# Minibinder replacements against a bacterial DUF488 domain-containing protein

The target is a DUF488 domain-containing protein from bacteria.

Target sequence: MPANQHPIVYTIGHGTKDFHAIAAVLDNYRIATLIDVRSRPYSRHAPDFRRETLSPLARTAGFGYRWFGNTLGGLDETPHPASFLASITQVISLARTAPVALLCAEGEPTGCHRSTLLAPRLEDMGARVVHILPDGSARPHQPTLGF

Starting binder sequence: MLLGIIERKVNGLTYDIWIILYEKDIYVIVLLRDENVLAAASLKAKDGDPENPYEALVYKAGEEKPIYEFKAKDLKEGLERLYDIIEEEQKLEQ

Computed backbone of the complex, before any changes:
Amino acid sequence: MPANQHPIVYTIGHGTKDFHAIAAVLDNYRIATLIDVRSRPYSRHAPDFRRETLSPLARTAGFGYRWFGNTLGGLDETPHPASFLASITQVISLARTAPVALLCAEGEPTGCHRSTLLAPRLEDMGARVVHILPDGSARPHQPTLGF
Amino acid sequence: MLLGIIERKVNGLTYDIWIILYEKDIYVIVLLRDENVLAAASLKAKDGDPENPYEALVYKAGEEKPIYEFKAKDLKEGLERLYDIIEEEQKLEQ
């Protein structure tokens, strides 16, 4: 098979689901690495998704886990552009070898920073972004201008 | 916008140099073994010096203060100087 010339970056939001439900979806899309882009990977109502719990759960289930919320998060201060772009470059580099999924808290991609901030930059840098919806189906990112 | 990726070998190591246009400025990200960013740089056009209109700032991975700063007459000179700095940075990492 030809090499992947447009690395695919999936996005997924955990919403109210537990990790087992998310893992089943990740398996369906053959995700190798879960990249957590939440600024505050903390949840009273979703204990599986506390960073300290999520990391070993993901690895036991056979997924790599990385936290990039310090540079790619949606709630933080504007990061230094070099740091932001360095993290974007790492996401794409990981995606070149196997599919990755960006993890957000919100189930719906519309209005989430994965759609308004991250997907535009990833596609601008040569990746193809695919949003996994709450029903488990996938939709290619559609650039929607928020005027 | 990704402008290009340049593969370089230095002392038997292979790394990728990503050249990115972002908010009208050029950024350069140096990645070793696909997993590690070693350095980042910005190359910004400045209006006040027509002989050296570009300002470059170079950062080690994870640092907010630049480790090197210079001016350049054009993008070619700026990128060539960045390559030299990358080579020196790789030697210091060893």
């Amino acid at each position: 098979m030809p090499a992947n010339q447009h690395p695919i970056v999936y996005t997924i939001g955990h919403g109210t689901k537990d990790f087992h439900a998310i893992a089943a979806v990740l398996d369906n899309y053959r995700i190798a690495t879960l990249i957590d882009v939440r600024s505050r990977p903390y949840s009273r109502h979703a204990p599986d998704f506390r960073r300290e719990t999520l990391s070993p759960l993901a690895r036991t289930a056979g997924f790599g886990y990385r936290w990039f919320g310090n540079t790619l998060g949606g709630l933080d201060e504007t990061p230094h552009p070099a740091s932001f772009l360095a993290s974007i470059t790492q996401v794409i580099s990981l995606a070149r070898t196997a599919p990755v999924a960006l993890l957000c808290a919100e189930g719906e991609p519309t209005g989430c920073h994965r759609s308004t901030l991250l997907a535009p930059r990833l596609e601008d840098m040569g990746a193809r972004v695919v949003h996994i919806l709450p029903d488990g189906s996938a939709r290619p990112h559609q650039p929607t201008l928020g005027f | 916008m990704l402008l290009g990726i340049i593969e370089r070998k230095v002392n038997g190591l292979t790394y990728d140099i990503w050249i990115i246009l972002y908010e009208k400025d050029i950024y350069v990200i140096v990645l070793l073994r696909d997993e590690n960013v070693l350095a980042a740089a910005s190359l910004k056009a400045k209006d006040g010096d027509p002989e050296n209109p570009y300002e470059a700032l170079v950062y080690k991975a994870g640092e907010e203060k630049p480790i090197y700063e210079f001016k350049a007459k054009d993008l070619k000179e700026g990128l060539e100087r960045l390559y030299d700095i990358i080579e020196e940075e790789q030697k210091l990492e060893q």

All structures and binding outcomes here come from computation, not from experimental measurement.

## E35Q

With E35Q, in the binder's fourth strand, predicted binding is essentially unchanged. Gln35 keeps the backbone hydrogen bond that Glu35 makes to target Gln90 and adds packing against target Leu94, while binder Leu2 loses its backbone pairing with target Asp124. The negative charge seems dispensable in this pose. The starting sequence remains the working design.

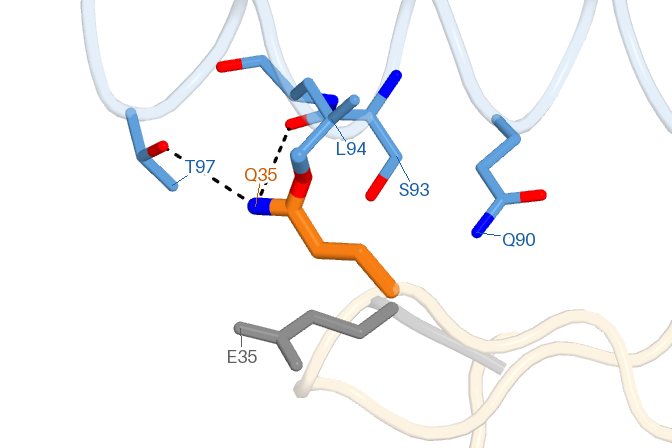
E35Q near target Gln90, Ser93, Leu94 and Thr97, with the old side chain gray, the new one orange and target residues blue. Here and below, any dashes link polar atoms that lie close in one sampled model; the text goes by what most predictions agree on, which may be fewer bonds.

## A56V

The A56V candidate is expected to be a stronger binder. Neither alanine nor valine at this fifth-strand position touches the target steadily, although binder Glu64 now packs against target His80. Valine favors strands and may steady the sheet, but the contacts alone do not establish a cause. A56V enters the working design.

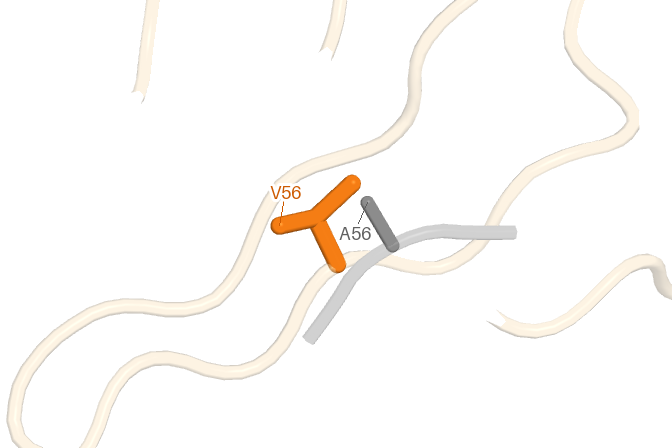
A56V, with no target residue close enough to draw.

## Y22V and N36S

Together, Y22V and N36S reduce predicted binding. In the second strand, Tyr22 covers target Pro81, Leu85 and Arg121, whereas the smaller valine only grazes Leu85. Ser36 gives up the hydrogen bond from Asn36 to target Arg66 and scarcely reaches Gln90. Binder Glu64 also leaves target His80. Either shortened side chain could be responsible, and neither is kept.

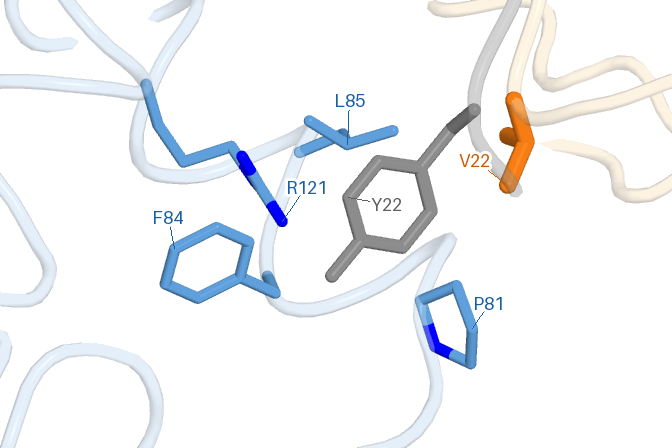
Y22V beside target Pro81, Phe84, Leu85 and Arg121.

## L2S and E63Q

The candidate carrying L2S and E63Q is predicted to bind more weakly. Leu2, in the first strand, rests on target Met125; the small, polar serine has no lasting contact. Loop residue 63 goes from brushing target Ser83 to making a backbone hydrogen bond with it. The pose shifts, and despite new packing by binder Met1 and Val28, binder Trp18, Ile20 and Tyr22 each lose a partner. Both replacements are dropped.

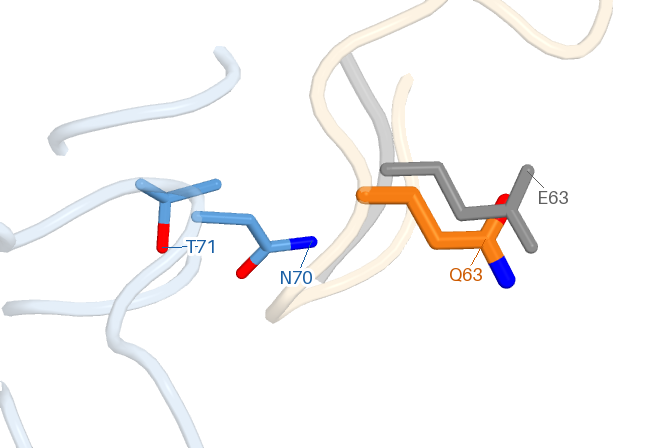
E63Q with target Asn70 and Thr71, the old binder overlaid on the new pose.

## E63V

E63V leaves predicted binding about where it was. The faint contact between Glu63 and target Ser83 disappears, as does the packing of binder Glu64 on target His80. This loop position seems to contribute little, which makes L2S the likelier, though unproven, cause of the preceding decline. The working design keeps Glu63.

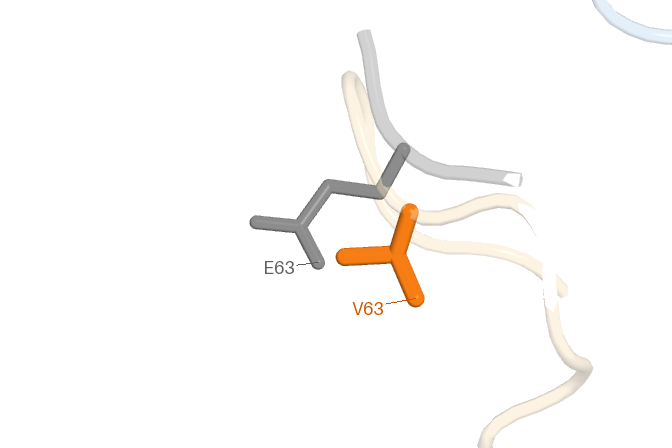
E63V, with no target residue near enough to be shown.

## I20E

I20E is expected to be a much weaker binder. From the second strand, Ile20 packs against target Leu85 and Met125. Glutamate instead forms a salt bridge with target Arg121, and the pose moves, costing binder Leu2, Trp18 and Tyr22 hydrophobic contacts. The ion pair and new packing around target His80, Ala82 and Ser83 apparently cannot compensate for putting a charge on a nonpolar patch. Ile20 stays.

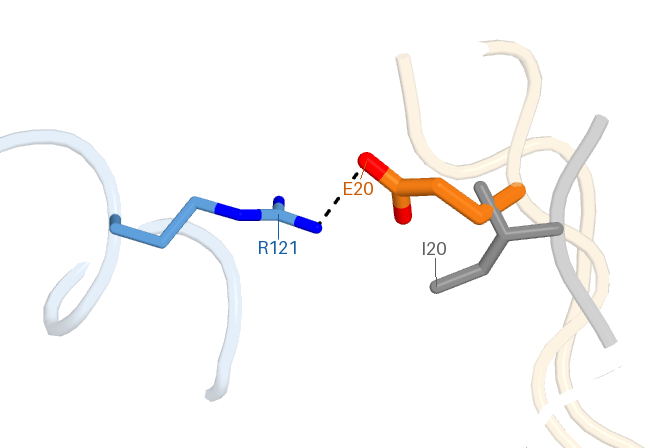
I20E and target Arg121, with the old binder superimposed on the new pose.

## N36P

With N36P, the binder is predicted to bind more tightly. Fourth-strand Asn36 hydrogen-bonds to target Arg66; Pro36 instead makes a backbone hydrogen bond to target Gln90 and packs against Ser93 and Leu94. Binder Leu31 and Ala39 also gain packing on Gln90, while Trp18, Tyr22 and Ile29 each shed a contact. Proline's rigid ring may shape the backbone to fit this target helix. The working design now carries A56V and N36P.

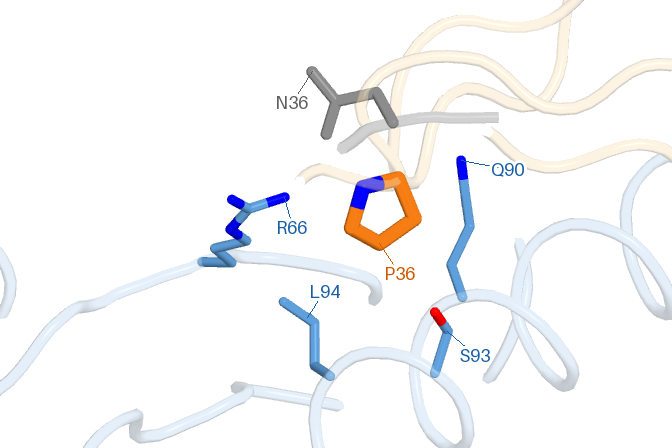
N36P among target Arg66, Gln90, Ser93 and Leu94.

## I29F and L31T

Predicted binding falls sharply with I29F and L31T, both in the third strand. Ile29 contacts target Leu85 and Thr89, and phenylalanine extends this to Ala82 and Ala86. Thr31, however, only skims Thr89 and Ser93, where Leu31 packs on Thr89 and Gln90. In the shifted pose, binder Asp34 gains hydrogen bonds, but those from Leu2 and Pro36 are lost. Extra bulk at 29, lost packing at 31, or both may spoil the fit. The pair is set aside.

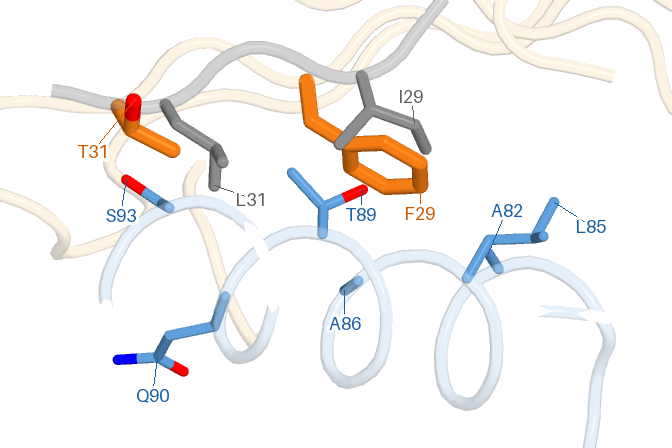
I29F and L31T facing target Ala82, Leu85, Ala86, Thr89, Gln90 and Ser93.

## A39Y and Y59E

Combining A39Y with Y59E gives a candidate expected to bind more weakly. Ala39, in the fourth strand, fits against target Ala86 and Gln90, but the much larger tyrosine finds no steady contact. In the fifth strand, Glu59 exchanges the packing of Tyr59 on target Ala82 and Ser83 for a hydrogen bond to His80. The binder shifts, and its Pro36 loses the bond to target Gln90. The effects cannot be separated, and neither replacement is retained.

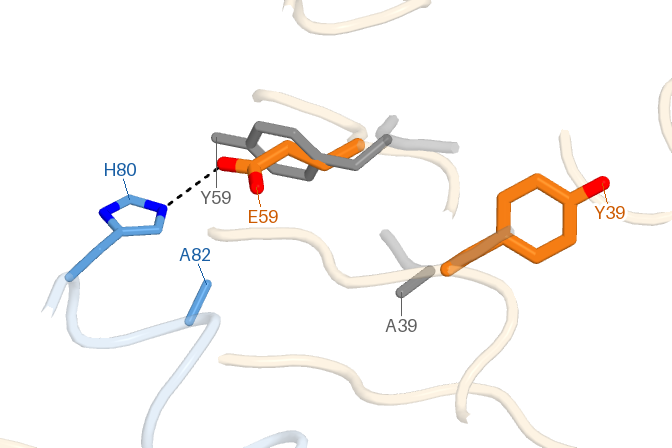
Y59E and A39Y with target His80 and Ala82, the old binder laid over the new pose.

## G62L

G62L greatly reduces predicted binding. Loop residue Gly62 makes a backbone hydrogen bond to target Gln90, which leucine trades for packing on Ala86. As the pose changes, other binder residues gain packing, but Pro36 loses its contacts with target Gln90, Ser93 and Leu94. Glycine may allow a backbone shape or close approach that leucine cannot, and it remains in the working design.

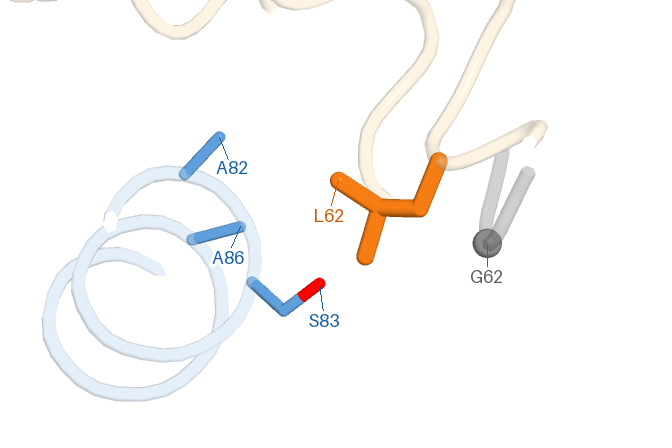
L62 of the G62L candidate near target Ala82, Ser83 and Ala86, with the old binder overlaid on the new pose.

## L31F

The L31F candidate is predicted to be a weaker binder. Phenylalanine touches the same target residues as leucine, Thr89 and Gln90, but the pose shifts. Some packing is gained, while binder Leu2 and Pro36 lose their backbone hydrogen bonds and Ile29 leaves target Thr89. The ring seems to displace the binder without reaching new partners of its own. Leu31 is kept.

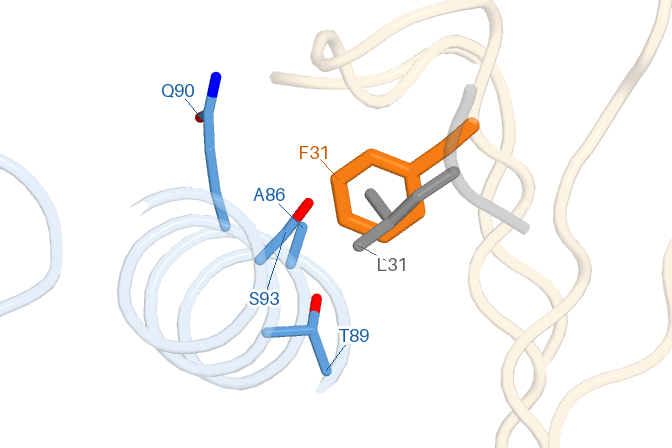
L31F against target Ala86, Thr89, Gln90 and Ser93.

## I29K

With I29K, predicted binding is much reduced. Ile29 packs on target Leu85 and Thr89, but the lysine candidate yields no reliable pose, so its contacts cannot be described. Burying a positive charge against this largely nonpolar helix face is a plausible cause. The working design is unchanged.

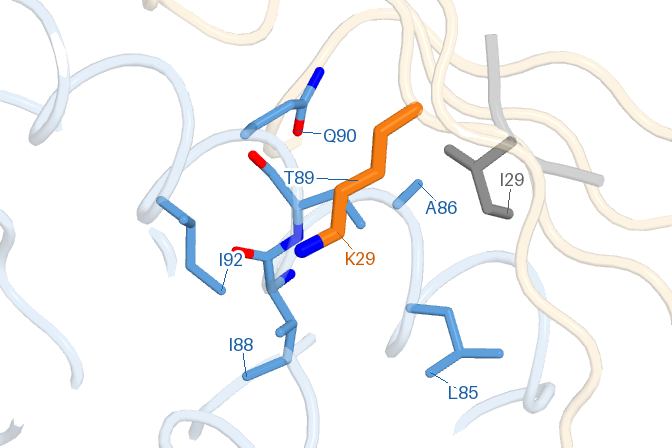
I29K laid onto the earlier design's pose, near target Leu85, Ala86, Ile88, Thr89, Gln90 and Ile92.

## I5Y and Y59F

The pair I5Y and Y59F is expected to weaken binding. First-strand Ile5 just brushes target Arg96, whereas Tyr5 packs on the target's Met1. Phe59 lacks tyrosine's hydroxyl but preserves the packing on target Ala82 and Ser83. Binder Asp16 gains a salt bridge to target Arg96, while Pro36 loses its bond to Gln90 and contact with Ser93. These changes do not single out either replacement, and both are discarded.

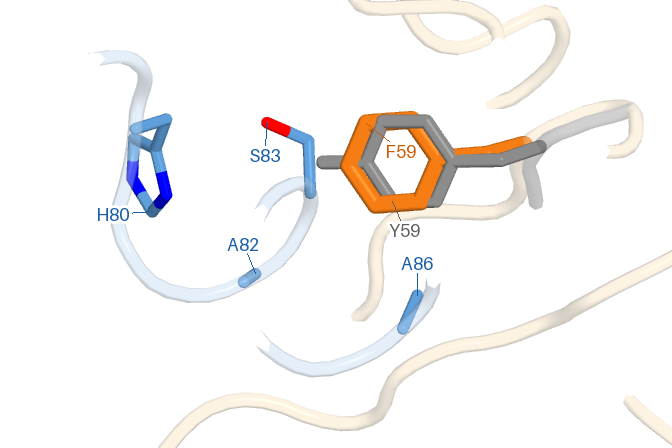
Y59F near target His80, Ala82, Ser83 and Ala86.

## L2Y and Y59I

A candidate with L2Y and Y59I is predicted to bind more weakly. Tyr2 still touches target Met125 but lacks the backbone pairing of Leu2 with Asp124. Ile59 keeps target Ser83 and loses Ala82, and binder Pro36 and Ala39 both give up contacts with target Gln90. Either replacement could loosen the fit, so the working design takes neither.

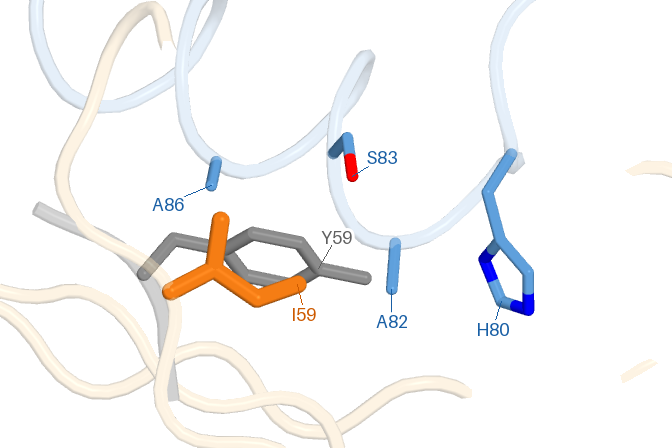
Y59I alongside target His80, Ala82, Ser83 and Ala86.

## K9E and D34H

Predicted binding improves with K9E and D34H. First-strand position 9 has no steady target contact before or after. Loop residue Asp34 has none either, but His34 hydrogen-bonds through its backbone to target Gln90, bonds to both the side chain and backbone of Ser93, and packs on Leu94.

The pose shifts, with binder Pro36 giving up its bond to Gln90 and Trp18 gaining target Ser93 and Met125. Histidine's ability to both pack and hydrogen-bond offers the more visible explanation, but the charge reversal at position 9 may also contribute. Both join the working design.

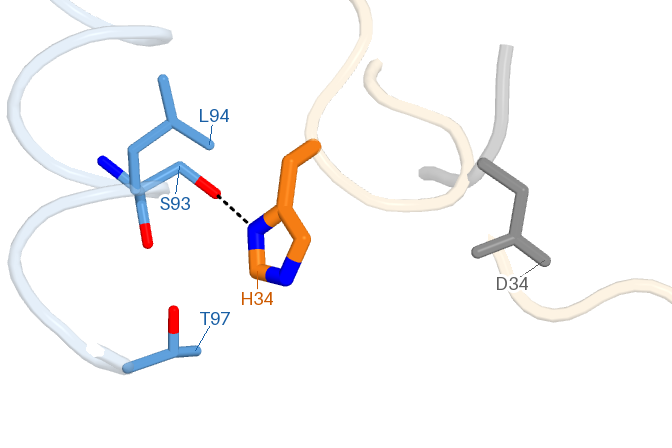
D34H with target Ser93, Leu94 and Thr97, the old binder superimposed on the new pose.

## Y22F

For Y22F, predicted binding is about the same. Phenylalanine reproduces the packing of tyrosine on target Pro81, Phe84, Leu85 and Arg121. The ring therefore seems to matter more than the hydroxyl, consistent with the decline in the earlier pair containing Y22V. The working design retains Tyr22.

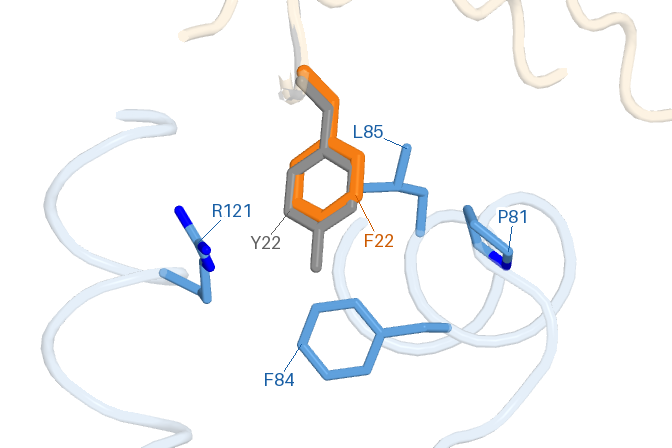
Y22F next to target Pro81, Phe84, Leu85 and Arg121.

## P36L

P36L is expected to be a weaker binder. Pro36 now packs on target Ala86 and Gln90, and leucine keeps only Gln90. The pose shifts, removing the bond between binder Met1 and target Asp124 and the contacts of binder Trp18 with target Ser93 and Met125. Proline's advantage over both asparagine and leucine suggests that its compact, constrained shape matters. It stays in place.

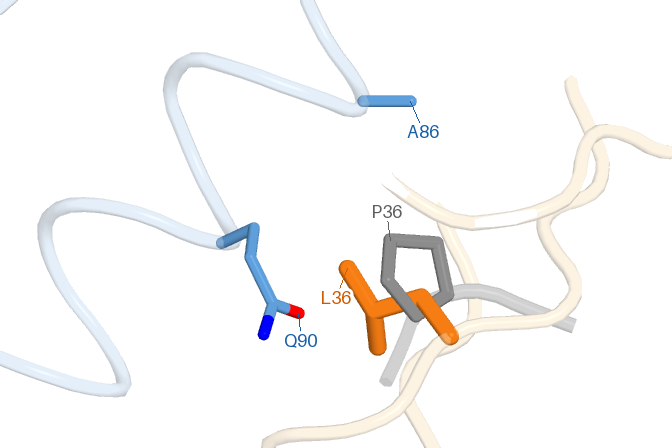
P36L beside target Ala86 and Gln90.

## Y59T

The Y59T candidate is predicted to bind far more weakly. In the working design, Tyr59 hydrogen-bonds to target His80 and packs on His80 and Ala82; the short threonine merely grazes Ser83 and Ala86. The binder shifts and gains some packing through its alanines, but its Trp18 loses target Ser93, Arg96 and Met125. Tyrosine's reach probably helps hold the whole sheet in position. The replacement is not adopted.

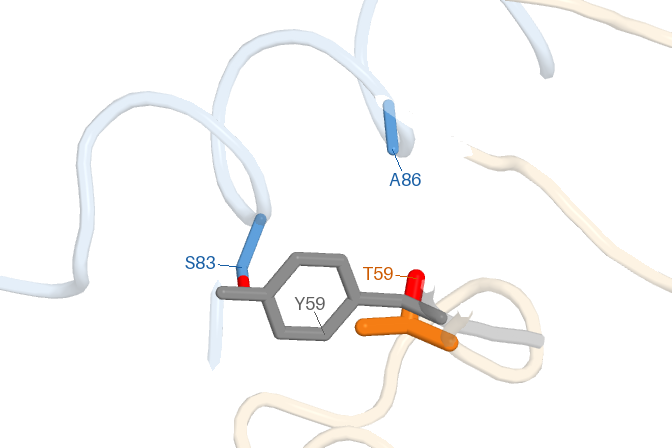
Y59T near target Ser83 and Ala86, with the old binder overlaid on the new pose.

## The resulting design

The best design carries K9E, D34H, N36P and A56V. It is predicted to bind much more tightly than the starting binder, and its interface is modelled with confidence.

Final binder sequence: MLLGIIEREVNGLTYDIWIILYEKDIYVIVLLRHEPVLAAASLKAKDGDPENPYEVLVYKAGEEKPIYEFKAKDLKEGLERLYDIIEEEQKLEQ

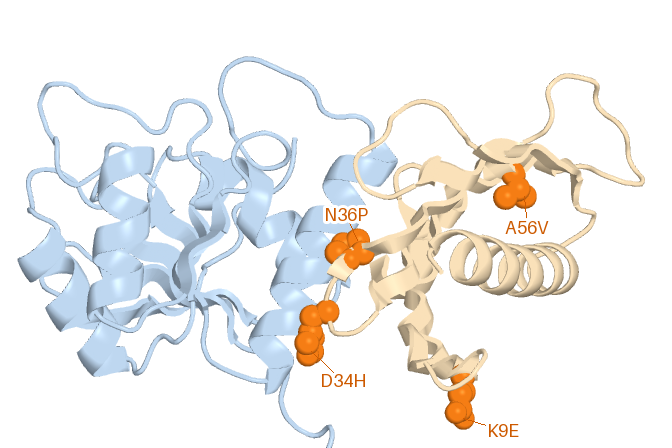
The whole final complex, with the target pale blue, the binder pale orange and side chains that differ from the start as orange spheres.

## What this target wants from a binder

The predictions favor a hydrophobic sheet laid across the target's helical surface from Pro81 to Arg96 and around Met125. Binder Leu2, Trp18, Ile20, Tyr22, Tyr27, Ile29 and Leu31 supply this packing, although Trp18 and Tyr27 are never replaced. Positions 20 and 29 are best kept nonpolar and uncharged, position 22 accepts either tyrosine or phenylalanine, and position 31 prefers leucine to phenylalanine.

Around that core, the models favor tyrosine at binder position 59, reaching target His80, and proline at 36, against target Ala86 and Gln90. Binder His34, introduced together with Glu9, adds hydrogen bonds and packing at target Gln90, Ser93 and Leu94. Binder Glu35 pairs with target Arg66 in the final pose, and the backbone of binder Met1 bonds to target Asp124. Val56 helps predicted binding without steadily touching the target.

The predictions argue against charges in the hydrophobic patch, shortening binder Tyr59 to threonine, and putting leucine in place of Pro36 or Gly62. A new salt bridge or a larger side chain is not expected to help when it pulls the rest of the sheet out of place.